Mutating a minibinder against a molybdopterin synthase sulfur carrier subunit

The target was the molybdopterin synthase sulfur carrier subunit of Candidatus Aeolococcus gillhamiae: MTGSAPPLEIRVLLFGMLRERLHAARLCIHEPVATVSELWDVVTTGRPDVATTRGSVRCACNLEYCQWDAPLTNGDEVAFMPPVCGG

The starting binder was a helical protein of 94 residues: SELKRIVGGFDAEKIIGLVENALQNEDFDYAKRVVKEVIKVAAKEDADLSSRLAEQYLKIGELNEFGPKERRRLAKSILANLKRIILELEAVIN

A model of the two together, with the target as the first chain:
Amino acid sequence: MTGSAPPLEIRVLLFGMLRERLHAARLCIHEPVATVSELWDVVTTGRPDVATTRGSVRCACNLEYCQWDAPLTNGDEVAFMPPVCGG
Amino acid sequence: SELKRIVGGFDAEKIIGLVENALQNEDFDYAKRVVKEVIKVAAKEDADLSSRLAEQYLKIGELNEFGPKERRRLAKSILANLKRIILELEAVIN
């Protein structure tokens, strides 16, 4: 084993304006990420216009809403949910 | 479980009926359970349908954050989307 964390395989679901702006509904990420926050950073790499929307986005891991510091496990599915409505 | 058996036989009208009744009675936990079983079926067949179901599943989980009028409006929209997706999935399976 090396001295660094091994890459995880994570499926990412993108909806609404995230899907539109990132031009993908689904991604498969294979990176050494430990948390949902780190995954977001990878997904939004090179897109500061999208990255800055994090404050209005909710995240879910395996169909359960979670915190940004939630740990990831290999094979997890993470959804990023932009706001549905102002209500 | 019994729900796995019902969804596993995959009768779209029966599944839609279960979700519609659950949403109308604001039994969102049960509605999510039904949709989650459908997601398991869809995941074996079509990643796009599975993803679209996951979106609706998560939206059901937000319904209690809205007042009664907006909640009913959103539940109708969710149901309409679920009907389309479940019928598409039935066509893929059969």
């Amino acid at each position: 084993m090396t001295g660094s964390a091994p890459p995880l395989e994570i499926r990412v679901l993108l909806f609404g304006m995230l899907r539109e702006r990132l031009h993908a509904a689904r991604l498969c990420i294979h990176e050494p990420v430990a948390t949902v926050s780190e995954l977001w950073d990878v997904v939004t790499t090179g897109r500061p216009d999208v990255a800055t929307t994090r404050g209005s986005v909710r995240c879910a891991c395996n169909l359960e809403y979670c915190q940004w510091d939630a740990p990831l496990t290999n094979g997890d599915e993470v959804a990023f949910m932009p706001p549905v409505c102002g209500g | 479980s019994e729900l796995k058996r019902i969804v596993g036989g995959f009768d779209a009208e029966k599944i839609i009926g279960l979700v519609e009744n659950a949403l109308q009675n604001e039994d969102f936990d049960y509605a999510k359970r039904v949709v989650k079983e459908v997601i398991k079926v869809a995941a074996k067949e079509d990643a796009d349908l599975s993803s679209r179901l996951a979106e609706q599943y998560l939206k059901i989980g937000e319904l209690n954050e809205f007042g009664p009028k907006e909640r009913r409006r959103l539940a109708k929209s969710i149901l309409a989307n679920l009907k389309r997706i479940i019928l598409e999935l039935e066509a893929v399976i059969n």

The binder met the target mainly through its fourth helix. That helix lay against Phe15, Ala60 and Met81 on the target's strands and Leu63 and Tyr65 in a loop, with salt bridges to target Arg26 and Arg58 on either side. All structures, and every verdict on whether a mutation helped, hurt or made no difference, came from computation rather than measurement. Each candidate was compared with the reference, meaning the best design up to that point.

The first candidate carried p.Glu65Ile, replacing the binder glutamate that formed a salt bridge with target Arg58. The modelled interaction got much weaker. Isoleucine only grazed the arginine, and the loss probably reflected an uncharged side chain's inability to pair with it.

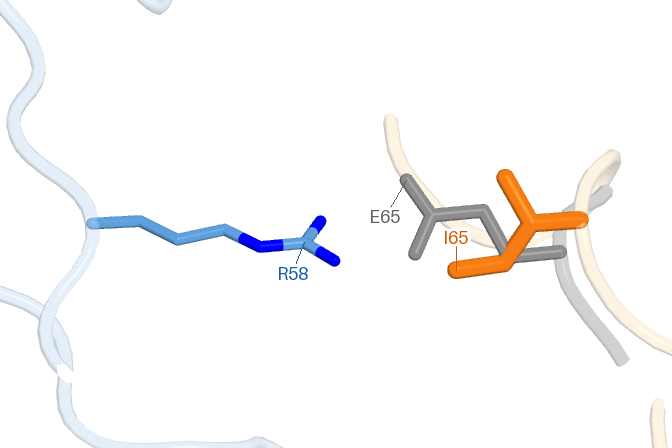
The p.Glu65Ile mutation beside target Arg58, with the old side chain in gray, the new one in orange and target residues in blue. These views use one predicted model apiece and draw its polar contacts as dashes; a bond that most other predictions lack is treated as absent in the text.

Binder Tyr57, in the fourth helix, rested against target Leu63. Changing it with p.Tyr57His was predicted to diminish binding. Histidine still reached Leu63, though binder Ser51 lost touch with target Arg26. The smaller, more polar ring may have covered the leucine less well.

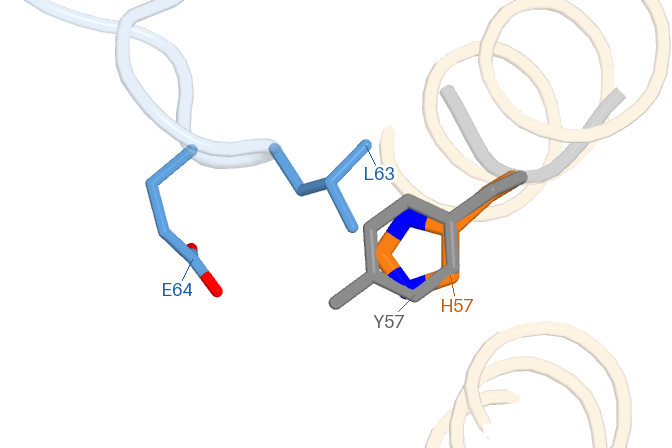
The p.Tyr57His mutation with target Leu63 and Glu64.

With p.Tyr57Met, the ring against Leu63 gave way to a flexible, nonpolar chain. Predicted binding fell sharply, and the binder could not be placed reliably on the target. Hydrophobicity alone apparently could not stand in for tyrosine's shape.

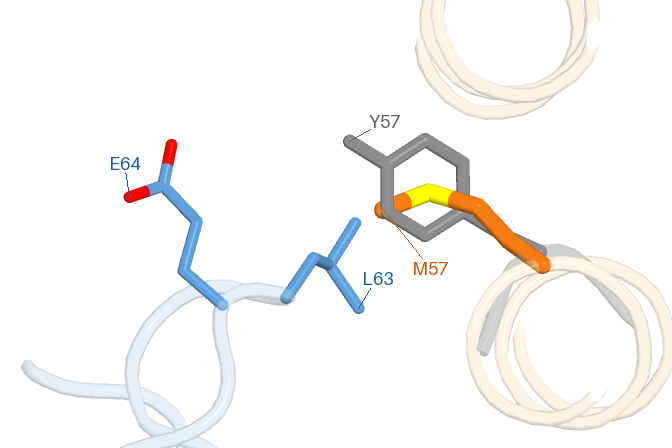
The p.Tyr57Met mutation with target Leu63 and Glu64.

Next, p.Ala47Tyr enlarged a small residue early in the fourth helix that touched target Arg26. The modelled interaction weakened. Tyrosine lay against target Arg11 and Arg26 and hydrogen-bonded to Arg11 and Glu77, but binder Lys36 and Ser51 lost their contacts with Leu63 and Arg26, respectively. The bulky ring may have made its own contacts at the expense of the overall fit.

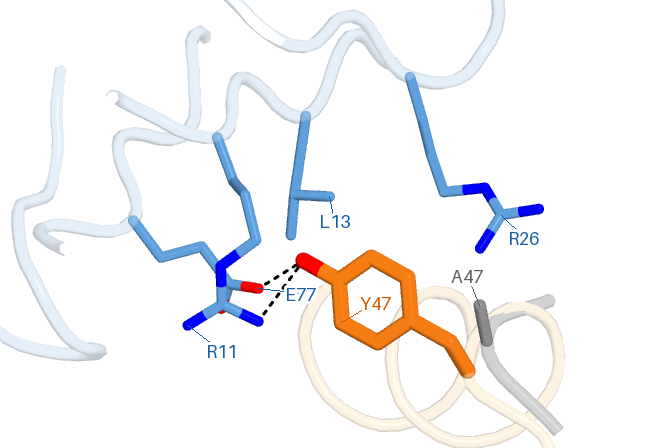
The p.Ala47Tyr mutation among target Arg11, Leu13, Arg26 and Glu77.

The mutation p.Tyr57Trp put a larger aromatic group where tyrosine had met target Leu63. It was predicted to diminish binding greatly. No dependable binding arrangement emerged, so it could only be inferred that the indole was too large or awkwardly shaped.

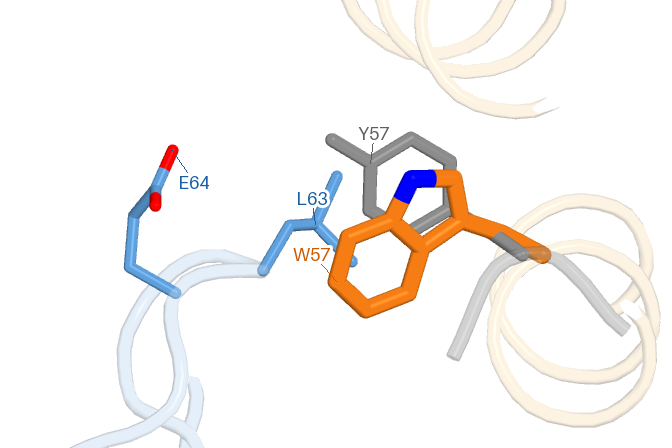
The p.Tyr57Trp mutation with target Leu63 and Glu64.

In p.Glu65Lys, the binder's salt-bridge partner for target Arg58 had its charge reversed. The computed interaction got weaker. Lysine brought a positive charge close to the arginine, and binder Glu62 lost its hydrogen bond to target Tyr65. As with isoleucine, losing the acidic partner was the likely cost.

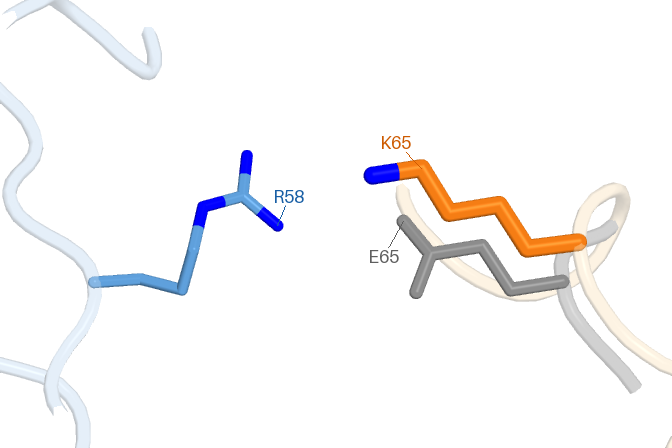
The p.Glu65Lys mutation beside target Arg58.

Another candidate, p.Tyr57Glu, exchanged the ring on target Leu63 for an acid. Modelled binding dropped steeply, and the binder's position became uncertain. A carboxylate would be a poor neighbour for leucine and might also be repelled by nearby target Glu64.

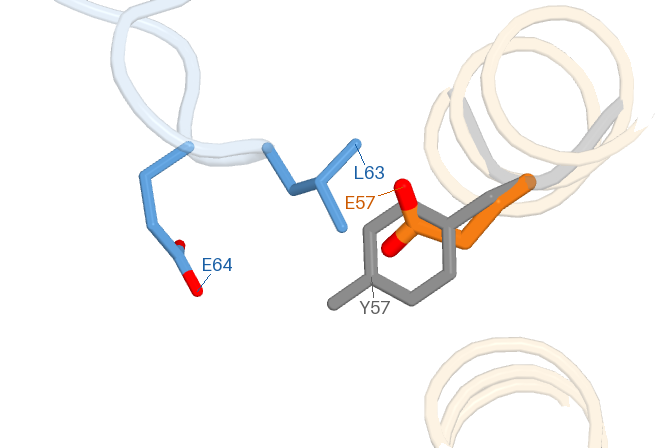
The p.Tyr57Glu variant laid onto the reference pose, with target Leu63 and Glu64.

In the binder's fifth helix, p.Glu70Leu replaced a glutamate that only brushed target Cys85. The predicted interaction became far weaker, with no trustworthy model of the complex. So slight an original contact did not explain so large a loss.

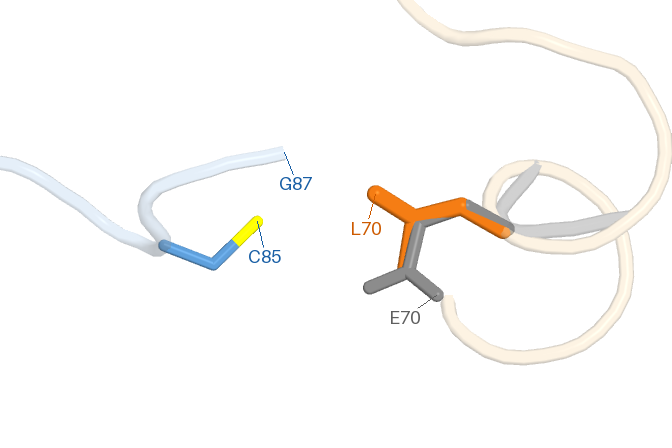
The p.Glu70Leu variant laid onto the reference pose, with target Cys85 and Gly87.

Binder Phe66, in the loop after the fourth helix, made marginal contact with target Gly87. Substituting it through p.Phe66Leu was predicted to diminish binding. The binder shifted, with leucine settling against target Val84 and binder Lys36 gaining a salt bridge to target Glu64. Meanwhile binder Ser51 left Arg26, and binder Glu62 no longer lay against Tyr65. The phenylalanine may have helped hold the original orientation.

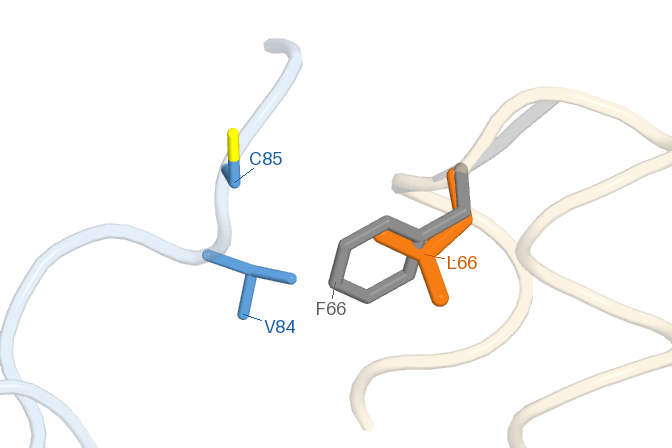
The p.Phe66Leu mutation near target Val84 and Cys85, with the old binder laid onto the new pose.

The mutation p.Ala47Gly removed the methyl group that touched target Arg26. Computed binding suffered badly, and no convincing placement was found. Glycine offered nothing to rest on the arginine, and its flexibility may have loosened the helix.

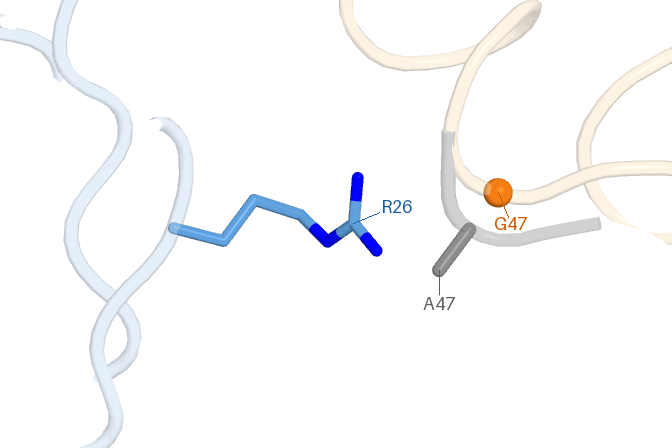
The p.Ala47Gly mutation beside target Arg26.

Binder Glu62, in the fourth helix, formed a salt bridge with target Arg58 and both hydrogen-bonded to and leaned on target Tyr65. Trimming it with p.Glu62Ala was predicted to boost binding, and this candidate became the reference. Alanine kept only the nonpolar contact with Tyr65. The polar bonds may not have repaid the cost of stripping water from the glutamate, especially with binder Glu65 already serving Arg58. Alanine also favors helices.

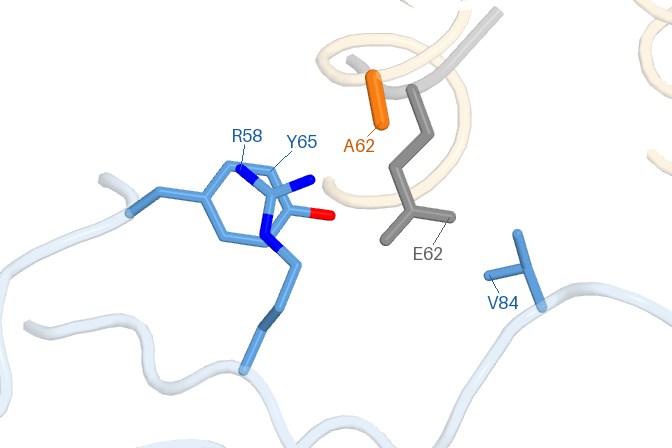
The p.Glu62Ala mutation among target Arg58, Tyr65 and Val84.

On that background, p.Glu55Pro altered the mid-helix residue lying against target Phe15. The modelled interaction got much weaker, and the binder had no well-defined position. Proline lacks the backbone hydrogen a helix needs, so distortion probably added to the loss of the glutamate side chain.

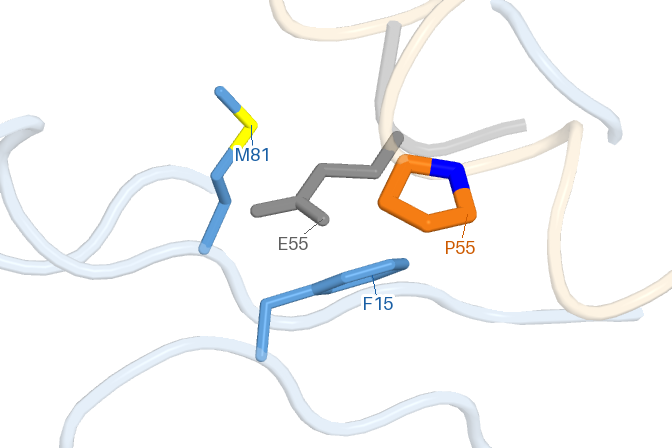
The p.Glu55Pro mutation with target Phe15 and Met81.

Binder Ser50, also in the fourth helix, had no consistent contact with the target. With p.Ser50Lys, the modelled interaction got stronger, and the mutation joined p.Glu62Ala in a new reference. Lysine formed a salt bridge with target Glu77. Its length and positive charge apparently let it engage an acid beyond serine's reach without disturbing other contacts.

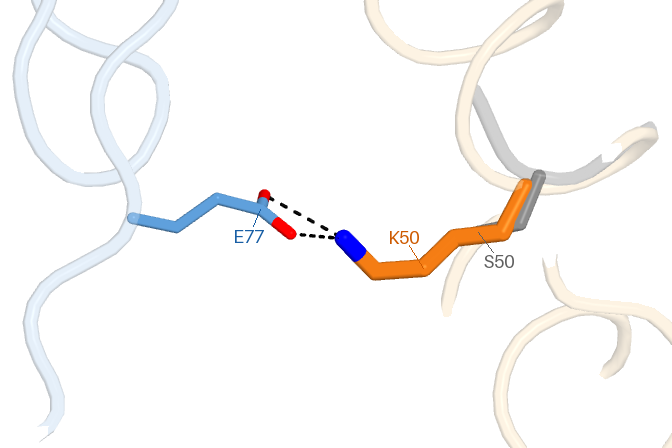
The p.Ser50Lys mutation beside target Glu77.

At the centre of the interface, p.Leu58Phe enlarged the binder leucine that nestled among target Ala60, Leu63, Tyr65 and Met81 and made a backbone hydrogen bond to Tyr65. It was predicted to diminish binding severely. Phenylalanine kept those contacts and reached target Phe15 and Ala79, while binder Glu55 gained a salt bridge to target Arg19. However, binder Ala62 came away from Tyr65, suggesting that the ring overfilled the pocket.

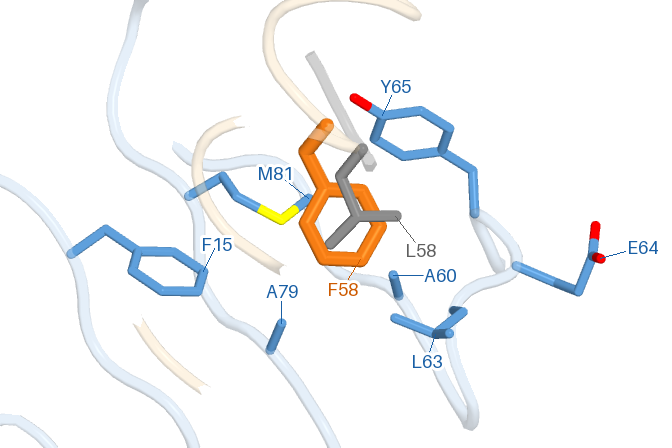
The p.Leu58Phe mutation among target Phe15, Ala60, Leu63, Glu64, Tyr65, Ala79 and Met81.

The mutation p.Tyr57His, at the ring on target Leu63, was then tried in the reference carrying Lys50 and Ala62. This time predicted binding was essentially unchanged, and the reference was kept. As before, histidine touched Leu63 and binder Ser51 lost Arg26, so these contacts did not explain the different outcome. The intervening mutations may have made the interface more forgiving.

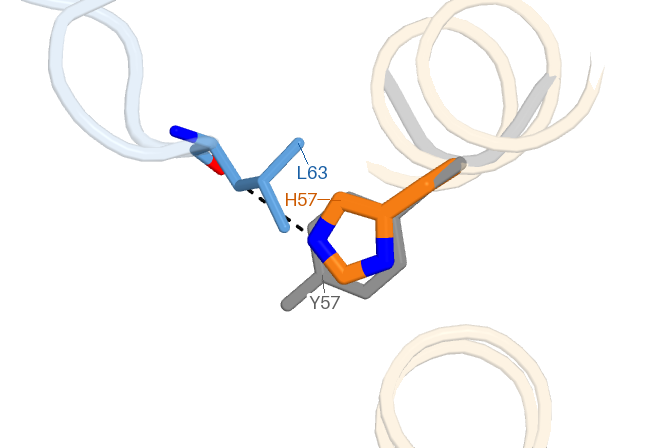
The p.Tyr57His mutation beside target Leu63.

With p.Tyr57Asp, a short acid replaced the same tyrosine on Leu63. The computed interaction weakened greatly. Aspartate scarcely reached the leucine, and binder Ser51 again parted from Arg26. Together with the glutamate result, this suggested that negative charge was unsuited to this nonpolar contact.

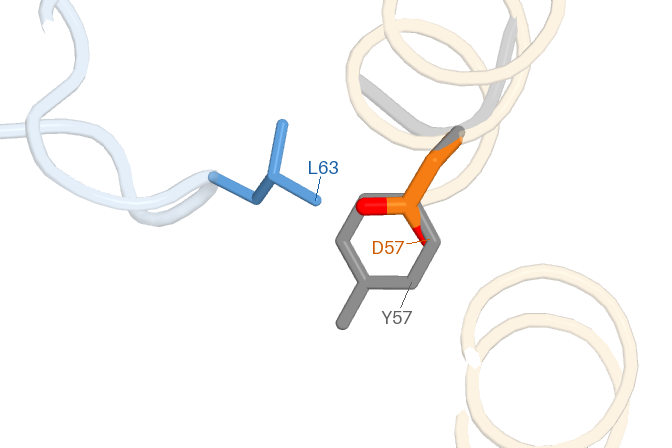
The p.Tyr57Asp mutation beside target Leu63.

The candidate p.Glu55Ser shortened the binder side chain that lay on target Phe15. A large decline in binding was predicted. Serine still touched Phe15, so the contacts alone gave no explanation. It may have covered less of the ring and, like proline, supported the helix less well than glutamate.

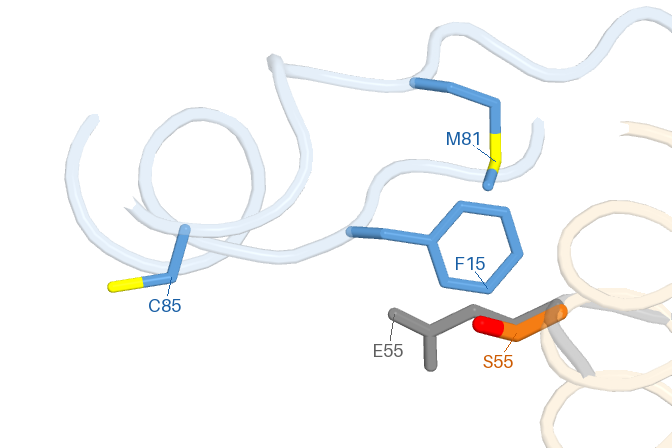
The p.Glu55Ser mutation with target Phe15, Met81 and Cys85.

In p.Ala47Pro, a compact ring replaced the binder methyl group against target Arg26. The modelled interaction stayed about as strong, and the reference was retained. Proline preserved the Arg26 contact and was probably tolerated because a helix's first turn does not need the missing backbone hydrogen.

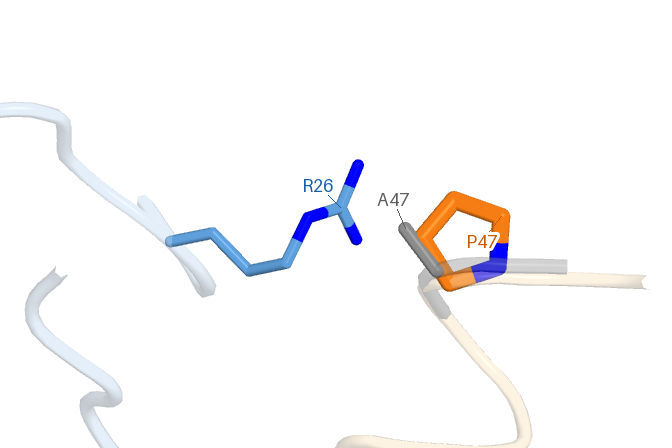
The p.Ala47Pro mutation beside target Arg26.

The best design overall carried p.Ser50Lys and p.Glu62Ala. It had a confidently modelled interface and was predicted to bind far better than the starting binder. Its sequence was: SELKRIVGGFDAEKIIGLVENALQNEDFDYAKRVVKEVIKVAAKEDADLKSRLAEQYLKIGALNEFGPKERRRLAKSILANLKRIILELEAVIN

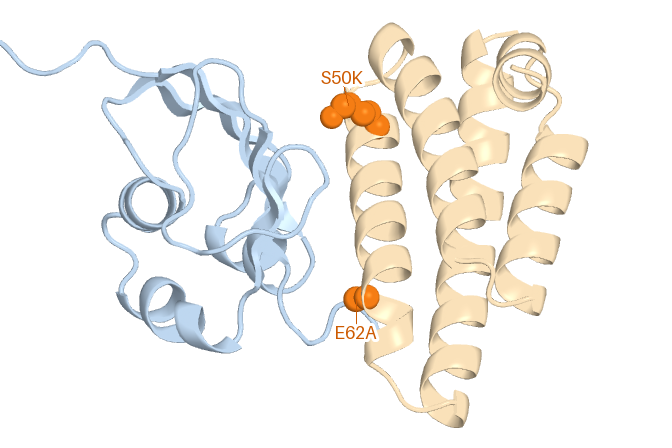
The final complex, with the target in pale blue, the binder in pale orange and the side chains that differ from the start as orange spheres.

Against this target, the predictions favored a well-formed fourth helix with a closely fitted nonpolar centre. Binder position 58 was better served by leucine than by phenylalanine among target Ala60, Leu63, Tyr65 and Met81. Position 57 suited tyrosine against target Leu63, with histidine tolerated only in the improved background and methionine, tryptophan and acids strongly disfavored. Position 62 preferred a small alanine against target Tyr65, position 55 preferred glutamate to serine or proline against Phe15, and position 47 suited a compact alanine or proline against Arg26, rather than glycine or tyrosine.

Around that centre, the models favored complementary charges, with binder Lys50 facing target Glu77 and binder Glu65 facing Arg58. Binder Asp48 paired with target Arg26, while binder Ser51 and Leu74 touched Arg26 and Gly86, respectively, though none of these binder positions was varied. The predictions argued against leucine at binder positions 66 and 70, against proline in mid-helix, and against adding bulk merely to gain contacts.